# Two helices and a loop on a CoA ester lyase

The target is a CoA ester lyase from Providencia, possibly one domain of the full protein. The binder is a minibinder of 63 residues.

Target sequence: MRSKLFVPASRPELYRKALTSASDSVSFDLEDAVKPEDRPEARKFLSQFLDQIPLNSQSQTKDLIVRINSLESDDIRADLQVAVHPNIQIINLPKVESKEQIIELAERINVIAAKKGLKNKLAILGTIETPKGLRNAHEIAGSSEQLVALQLGFGDLLAPFNITTTDMSIRQYIRLQLKMAAAEHQLAVWDSAWPDIHDSEGFIADAQAAKNLGYTGKSCIHPTQIVLANRIFMPTEQEVEQALAIIGTAKNSQHGASQYQGKMIDAPYLAQAYAVVEQIKKYQQKEVE

Starting binder sequence: MRSYAREFATQFFKRLLARRGLYSEENMEKIEEIIDKEFDNEEYSENQTLFKAFDEVFKLLEK

Predicted complex (target, then binder):
Amino acid sequence: MRSKLFVPASRPELYRKALTSASDSVSFDLEDAVKPEDRPEARKFLSQFLDQIPLNSQSQTKDLIVRINSLESDDIRADLQVAVHPNIQIINLPKVESKEQIIELAERINVIAAKKGLKNKLAILGTIETPKGLRNAHEIAGSSEQLVALQLGFGDLLAPFNITTTDMSIRQYIRLQLKMAAAEHQLAVWDSAWPDIHDSEGFIADAQAAKNLGYTGKSCIHPTQIVLANRIFMPTEQEVEQALAIIGTAKNSQHGASQYQGKMIDAPYLAQAYAVVEQIKKYQQKEVE
Amino acid sequence: MRSYAREFATQFFKRLLARRGLYSEENMEKIEEIIDKEFDNEEYSENQTLFKAFDEVFKLLEK
């Protein structure tokens, strides 16, 4: 996933535009973008829309995500009944602070999925956007096999504590810290939104900084940001060439250790090469169909 | 002696299945059988074993 487009679930007039957009994923928000009193109607809009999507017509390359409310909220039961759906790939839990939250969510998702006859387990996206969540990120990252990525949220992490949100050295320090937690458990990391929709140069610089730290995608809050994210988070021709060379070297290794450019090929290095090839296959197929 | 590489490969595909919306007990059993078969065969170097395991699992996922 290179781009994730946010859509308030209370805005059903945006659903089709988001679904047909160039984003790699769409996140339907039932949480902070929706006032508590509007959530019952937003769930109705989203449920009706998801039921209208034919199961055999979905894009295999576009992920549909629902951001639910907290496990302690009055909304959680109703949110999960909507979010656990054949057309949803990922459930996003905001403000994750503990591994126990992810474990509980996975269990509740799996119970509902079984009752609905869903064969595959839904993926979980955990948002790290509090000091406690950041401190516990290593533990959170190892919590469940259904947790596939960590989402960084700079706004909620920094602004309440009067920490400058635009300072690049602060952002890179935090990005690296979260990346290390995710890397221990082979999770993807997805970058925080850029809130100024009129600042394309700022978006590009911020996304490139995240890519340099191994982030694979970025949240988009406006369609103009989608094409920028898709371009920046695409593997370069050099990255693809290197990945293919690493795989070919490992293929031809009959005895002993093998090397590429003076580096030993091991499981992490080979896995990184296959990850690059997988990304290219996924995105090139979107261009064909 | 190859337990680290085997565990790394297994974890890699668990995450990949989950990202693709294909994670299930059944799918993991199929993948683990392939990985175990390749790693139980000690005729090859660790890198060749990793390549064979990755190649066979990706062939399976294309079906």

Structures and outcomes alike were computed, not measured; every effect on binding described here is a prediction and may prove wrong.

The starting design was a bundle of three helices that met the target mainly through its first and third. Along the first helix, binder Tyr4, Phe8 and Phe12 lay against target Pro268, Ala267 and Ala271. Further on, binder Arg15 used its side chain to hydrogen-bond to the backbone of target Ser144, Leu147 and His185, and binder Arg20 formed a salt bridge with target Glu278. In the loop that followed, binder Tyr23 paired backbone to backbone with target Lys121.

The third helix ran beside the same target helix. Binder Leu50, Phe51, Phe54 and Phe58 supplied nonpolar contact from target Ile247 to Tyr274, while binder Asn47 and Gln48 made hydrogen bonds at one end and Glu62 a salt bridge with target Lys281 at the other. The second helix contributed little. In each step below, mutations were made to the parent, the best design so far.

## The third helix against the target's 266–274 helix

The first step combined Asn27→His + Leu50→Phe, and was expected to reduce affinity greatly; the parent was kept. Binder Asn27, on the second helix, had only grazed target Asn120. Binder Leu50, on the third, had rested against target Asp266 and Ala267. The model no longer placed the variant reliably, so its new contacts cannot be read. The larger ring at position 50 may have been too bulky for a site that leucine filled, though the two mutations were not separated.

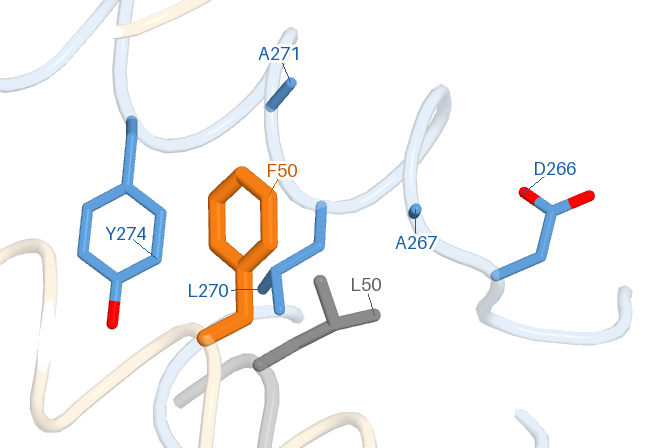
Close-up of Leu50→Phe, with the old side chain in gray, the new one in orange and target residues Asp266, Ala267, Leu270, Ala271 and Tyr274 in blue. In every panel, a dashed line is a polar contact in that particular model; the text counts only contacts that most of the models share.

Phe51→Gln + Phe54→Thr came next, again with a large expected loss of affinity, and the parent stayed. Binder Phe51 had covered target Ile247, Ala250 and Lys251, and binder Phe54 had covered Ala271 and Tyr274. Both replacements are polar and smaller, which probably cost nonpolar contact. The predicted placement was again unreliable, and the pair cannot be split.

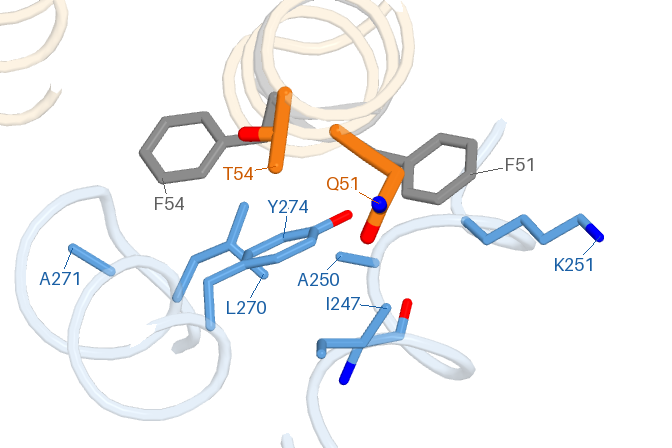
Close-up of Phe51→Gln and Phe54→Thr laid onto the earlier design's pose, with target residues Ile247, Ala250, Lys251, Leu270, Ala271 and Tyr274.

At the same two positions, Phe51→Val + Phe54→Leu left the expected affinity about unchanged, so the parent was not replaced. Binder Val51 lost target Ile247 but reached Leu270, alongside Ala250 and Lys251. Binder Leu54 touched target Leu270 and Tyr274 instead of Ala271 and Tyr274. Nearby, binder Asp55 gained a hydrogen bond to target Tyr274, while binder Ser45 lost one to target Ser253. Nonpolar side chains of another shape seemingly kept enough contact to break even.

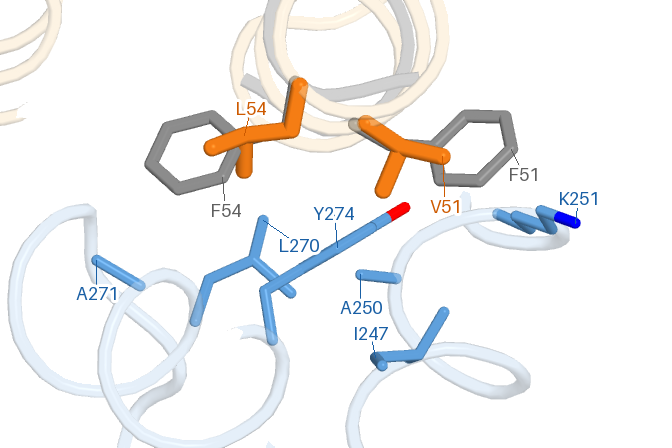
Close-up of Phe51→Val and Phe54→Leu beside target residues Ile247, Ala250, Lys251, Leu270, Ala271 and Tyr274.

## The first helix beside the 144–148 loop

Gln11→His + Arg15→Phe, both on the first helix, was expected to reduce affinity greatly, and the parent was retained. Binder Gln11 had touched target Gln186. Binder Arg15 had hydrogen-bonded to three backbone sites and lain along target Gln186 and Leu187. A phenylalanine side chain cannot make those hydrogen bonds, a likely part of the loss. With no dependable placement for the variant, the share due to His11 is unknown.

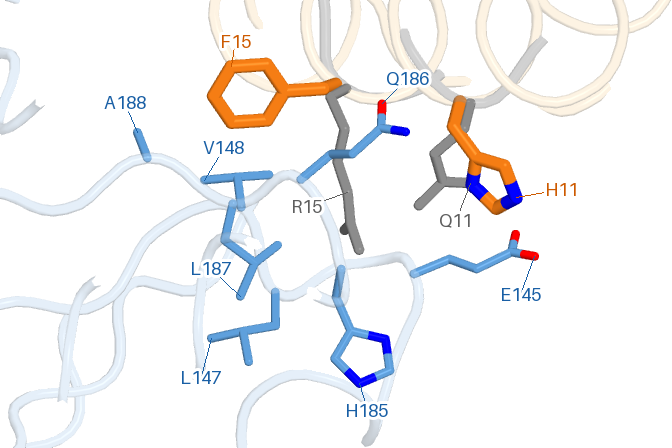
Close-up of Arg15→Phe and Gln11→His near target residues Glu145, Leu147, Val148, His185, Gln186, Leu187 and Ala188.

Gln11→Arg + Ala18→Leu was expected to enhance affinity, and this variant became the parent. Binder Arg11 kept the contact with target Gln186. Binder Ala18 had only brushed target Ala123, Glu145 and Val148, whereas Leu18 settled against Gln146 and Val148. The larger nonpolar side chain plausibly helped, even though binder Arg15 lost its hydrogen bond to the backbone of target His185. The gain belongs to the pair, since neither mutation was tried alone.

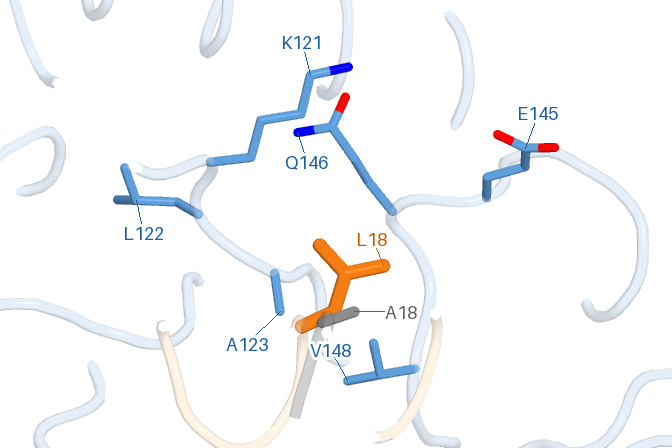
Close-up of Ala18→Leu with target residues Lys121, Leu122, Ala123, Glu145, Gln146 and Val148.

## Both helices around Pro268 and Tyr274

Tyr4→Phe + Phe54→Ile was expected to reduce affinity greatly, leaving the parent in place. Binder Tyr4, near the start of the first helix, had lain against target Pro268, and binder Phe54 against Ala271 and Tyr274. Isoleucine is nonpolar but lacks the flat ring, which may have weakened the fit beside Tyr274. This remains tentative: the variant's placement was unreliable and the mutations came together.

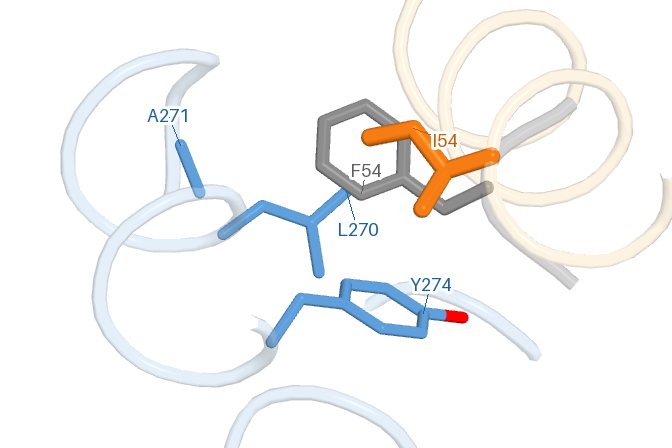
Close-up of Phe54→Ile beside target residues Leu270, Ala271 and Tyr274.

With Arg15→Lys + Asp55→Glu, affinity was expected to improve, and the variant became the new parent. Binder Lys15 preserved the side-chain hydrogen bonds to the backbone of target Glu145 and Leu147, and its contact with Val148 and Leu187. On the third helix, Asp55 had merely skimmed target Tyr274; Glu55 lay against it and hydrogen-bonded to it. The longer acidic side chain may have secured that contact, but the two mutations share the credit.

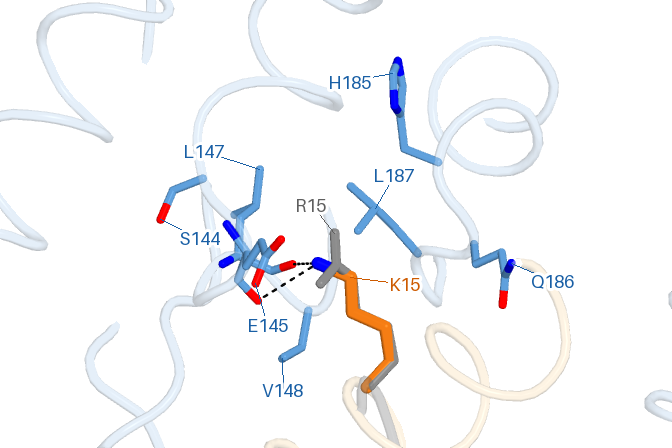
Close-up of Arg15→Lys with target residues Ser144, Glu145, Leu147, Val148, His185, Gln186 and Leu187.

## The loop after the first helix

Arg20→Tyr + Ser24→His was expected to reduce affinity, and the parent stayed. Binder His24, in the loop, actually gained contact: it lay against target Lys119 and Asn120 and hydrogen-bonded to Asn120, both of which Ser24 had only neared. Binder Arg20, at the end of the first helix, had been close to target Gln89 and Glu278, while Tyr20 moved against Lys282. Losing a positive charge near Glu278 may have outweighed the gains in the loop.

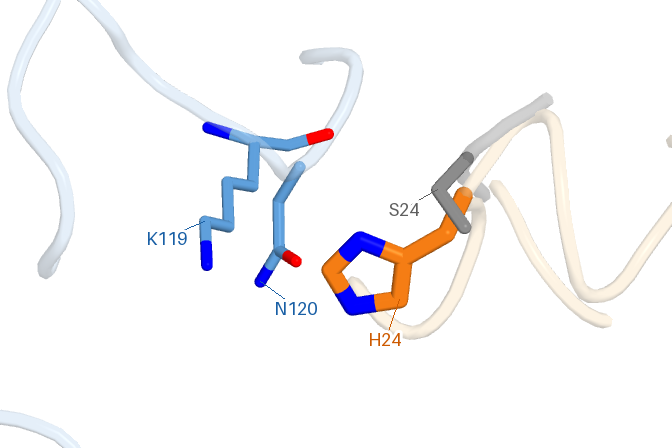
Close-up of Ser24→His beside target residues Lys119 and Asn120.

## Positions 50 and 51 on the third helix

Leu50→Arg + Phe51→Trp was expected to reduce affinity greatly, so the parent remained. Binder Leu50 had touched target Ala267 and Leu270; Arg50 turned to Asp266 and hydrogen-bonded to the backbone of Ile265. Binder Trp51 kept Lys251 and gained Ala250, but lost Ile247. Binder Asn47 also lost its hydrogen bond to the backbone of target Ile265. A charged side chain where leucine had made nonpolar contact is a likely cause, and the new polar contacts did not make up for it.

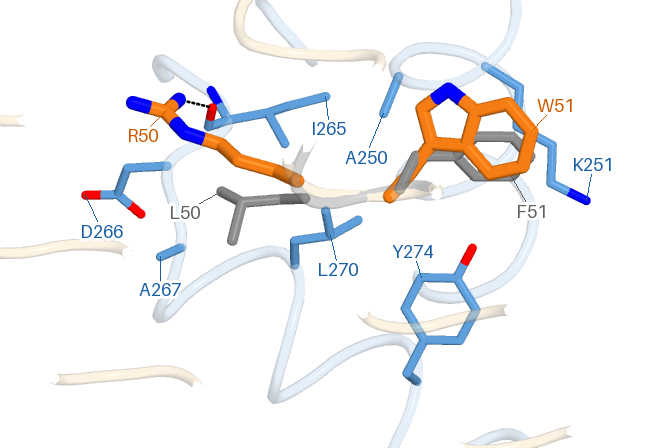
Close-up of Phe51→Trp and Leu50→Arg near target residues Ala250, Lys251, Ile265, Asp266, Ala267, Leu270 and Tyr274.

Glu25→Arg + Leu50→Arg was likewise expected to lower affinity greatly, and the parent was unchanged. Binder Glu25, on the second helix, had no lasting contact with the target. Binder Leu50 had again been against target Ala267 and Leu270, so the charge introduced there is the likelier problem. The variant had no dependable placement to confirm this.

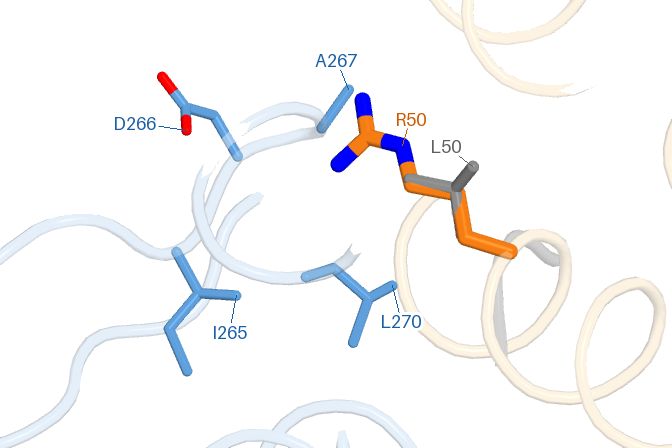
Close-up of Leu50→Arg with target residues Ile265, Asp266, Ala267 and Leu270.

Arg19→Met + Phe51→Lys was expected to reduce affinity, and the parent was kept. Binder Met19, on the first helix, held target Val148 and added Trp190, but gave up Arg19's hydrogen bond to the backbone of Val148. On the third helix, binder Phe51 had touched target Ile247 and Lys251; Lys51 retained only Lys251. Placing two positive charges together probably hurt, although the contribution of Met19 was not isolated.

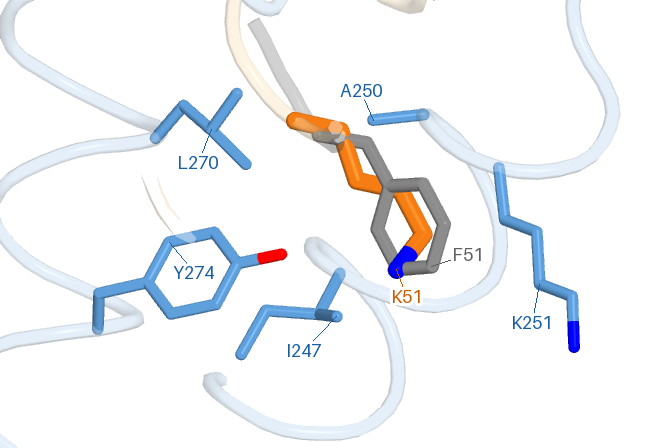
Close-up of Phe51→Lys beside target residues Ile247, Ala250, Lys251, Leu270 and Tyr274.

## The first helix from Glu145 to Ala267

Lys14→Phe + Glu25→Leu was expected to weaken binding, and the parent held. Binder Lys14 had formed a salt bridge with target Glu145; Phe14 still touched that residue but could not pair with its charge, a probable reason for the loss. Position 25 stayed clear of the target. The nearby loop also suffered, as binder Gly21 and Tyr23 lost their backbone hydrogen bonds to target Asn120 and Lys121.

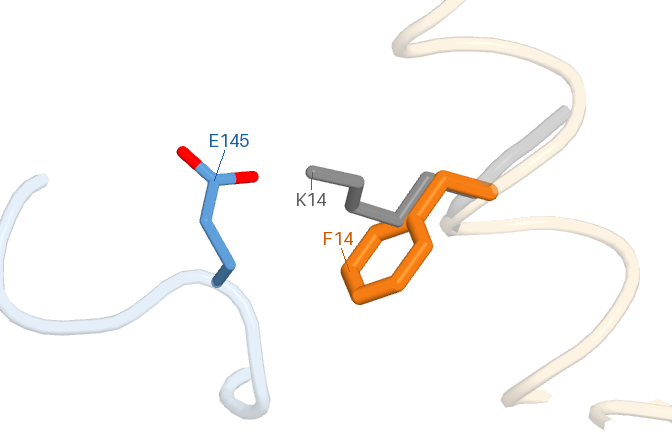
Close-up of Lys14→Phe beside target residue Glu145.

Phe8→Val + Phe51→Tyr was expected to enhance affinity, and it became the parent. Binder Val8 kept target Ala267 and Pro268 but gave up Gln186 and Ala271. Binder Tyr51 preserved Phe51's contacts with target Ile247 and Lys251. Binder Phe12 newly touched target Tyr274 and Ala275, perhaps because the smaller Val8 left it more room. The contacts do not show which mutation mattered more.

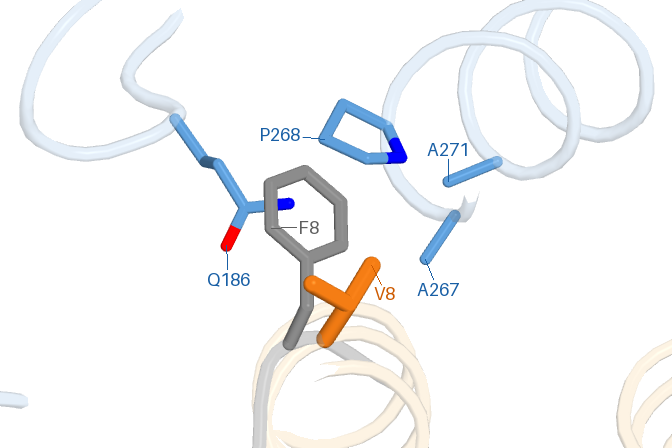
Close-up of Phe8→Val with target residues Gln186, Ala267, Pro268 and Ala271.

## The outer contacts and the central pair

Tyr4→Arg + Tyr23→Phe was expected to leave affinity about the same, and the parent was not replaced. Binder Arg4 lost the contact with target Pro268. Binder Phe23 kept both the backbone pairing and the side-chain contact with target Lys121, so the hydroxyl of Tyr23 seemed to add little.

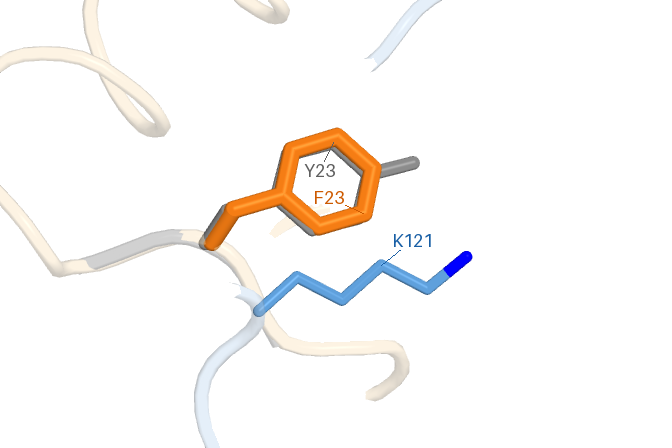
Close-up of Tyr23→Phe beside target residue Lys121.

Leu50→Val + Phe54→Leu was expected to reduce affinity greatly, and the parent stood. Binder Val50 kept target Leu270 but lost Ala267; binder Leu54 kept Tyr274 but lost Ala271. Less nonpolar contact is the likely reason. Leu54 had broken even earlier, alongside Val51, which casts more suspicion on Val50, but the parent had changed since then.

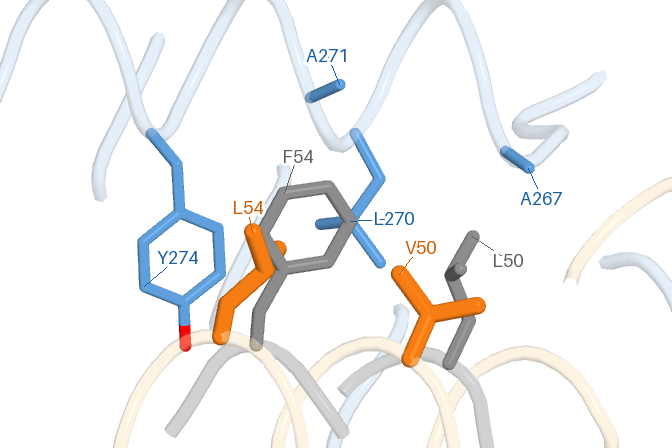
Close-up of Phe54→Leu and Leu50→Val with target residues Ala267, Leu270, Ala271 and Tyr274.

## The final interface

The overall best was the parent carrying Phe8→Val, Gln11→Arg, Arg15→Lys, Ala18→Leu, Phe51→Tyr and Asp55→Glu. Its expected affinity was far higher than that of the starting design.

Final binder sequence: MRSYAREVATRFFKKLLLRRGLYSEENMEKIEEIIDKEFDNEEYSENQTLYKAFEEVFKLLEK

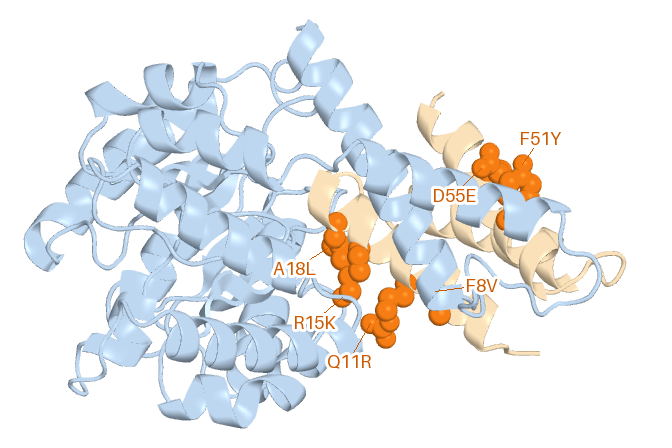
The whole final complex, with the target in pale blue, the binder in pale orange and the side chains that differ from the start as orange spheres.

## What this target wants from a binder

The predictions favor a nonpolar strip on the binder's third helix facing the target's 267–274 helix. Position 50 appears to want leucine: phenylalanine, arginine and valine all came with large expected losses, though always beside another mutation. Position 54 favors phenylalanine; leucine broke even once, while threonine and isoleucine appeared only in much weaker pairs. Position 51 suits tyrosine or phenylalanine, and valine was tolerated, but lysine beside target Lys251 is best avoided.

On the first helix, the predictions favor a positive charge at position 14 to meet target Glu145, and lysine or arginine at 15 to hydrogen-bond to the backbone of the 145–147 loop. Leucine at 18 and valine at 8 belonged to improved pairs, as did glutamate at 55, next to target Tyr274 on the third helix. Arginine at 20 looks worth keeping near target Glu278. Positions 4 and 23 seem more forgiving, provided the loop's backbone pairing with target Lys121 survives.

Binder Phe12, Asn47, Gln48, Phe58 and Glu62 also contact the target in the final model, but they were never varied, so their importance is untested. The broader lesson is that a new contact does not guarantee a gain: His24 and Arg50 each formed hydrogen bonds in variants expected to bind less well.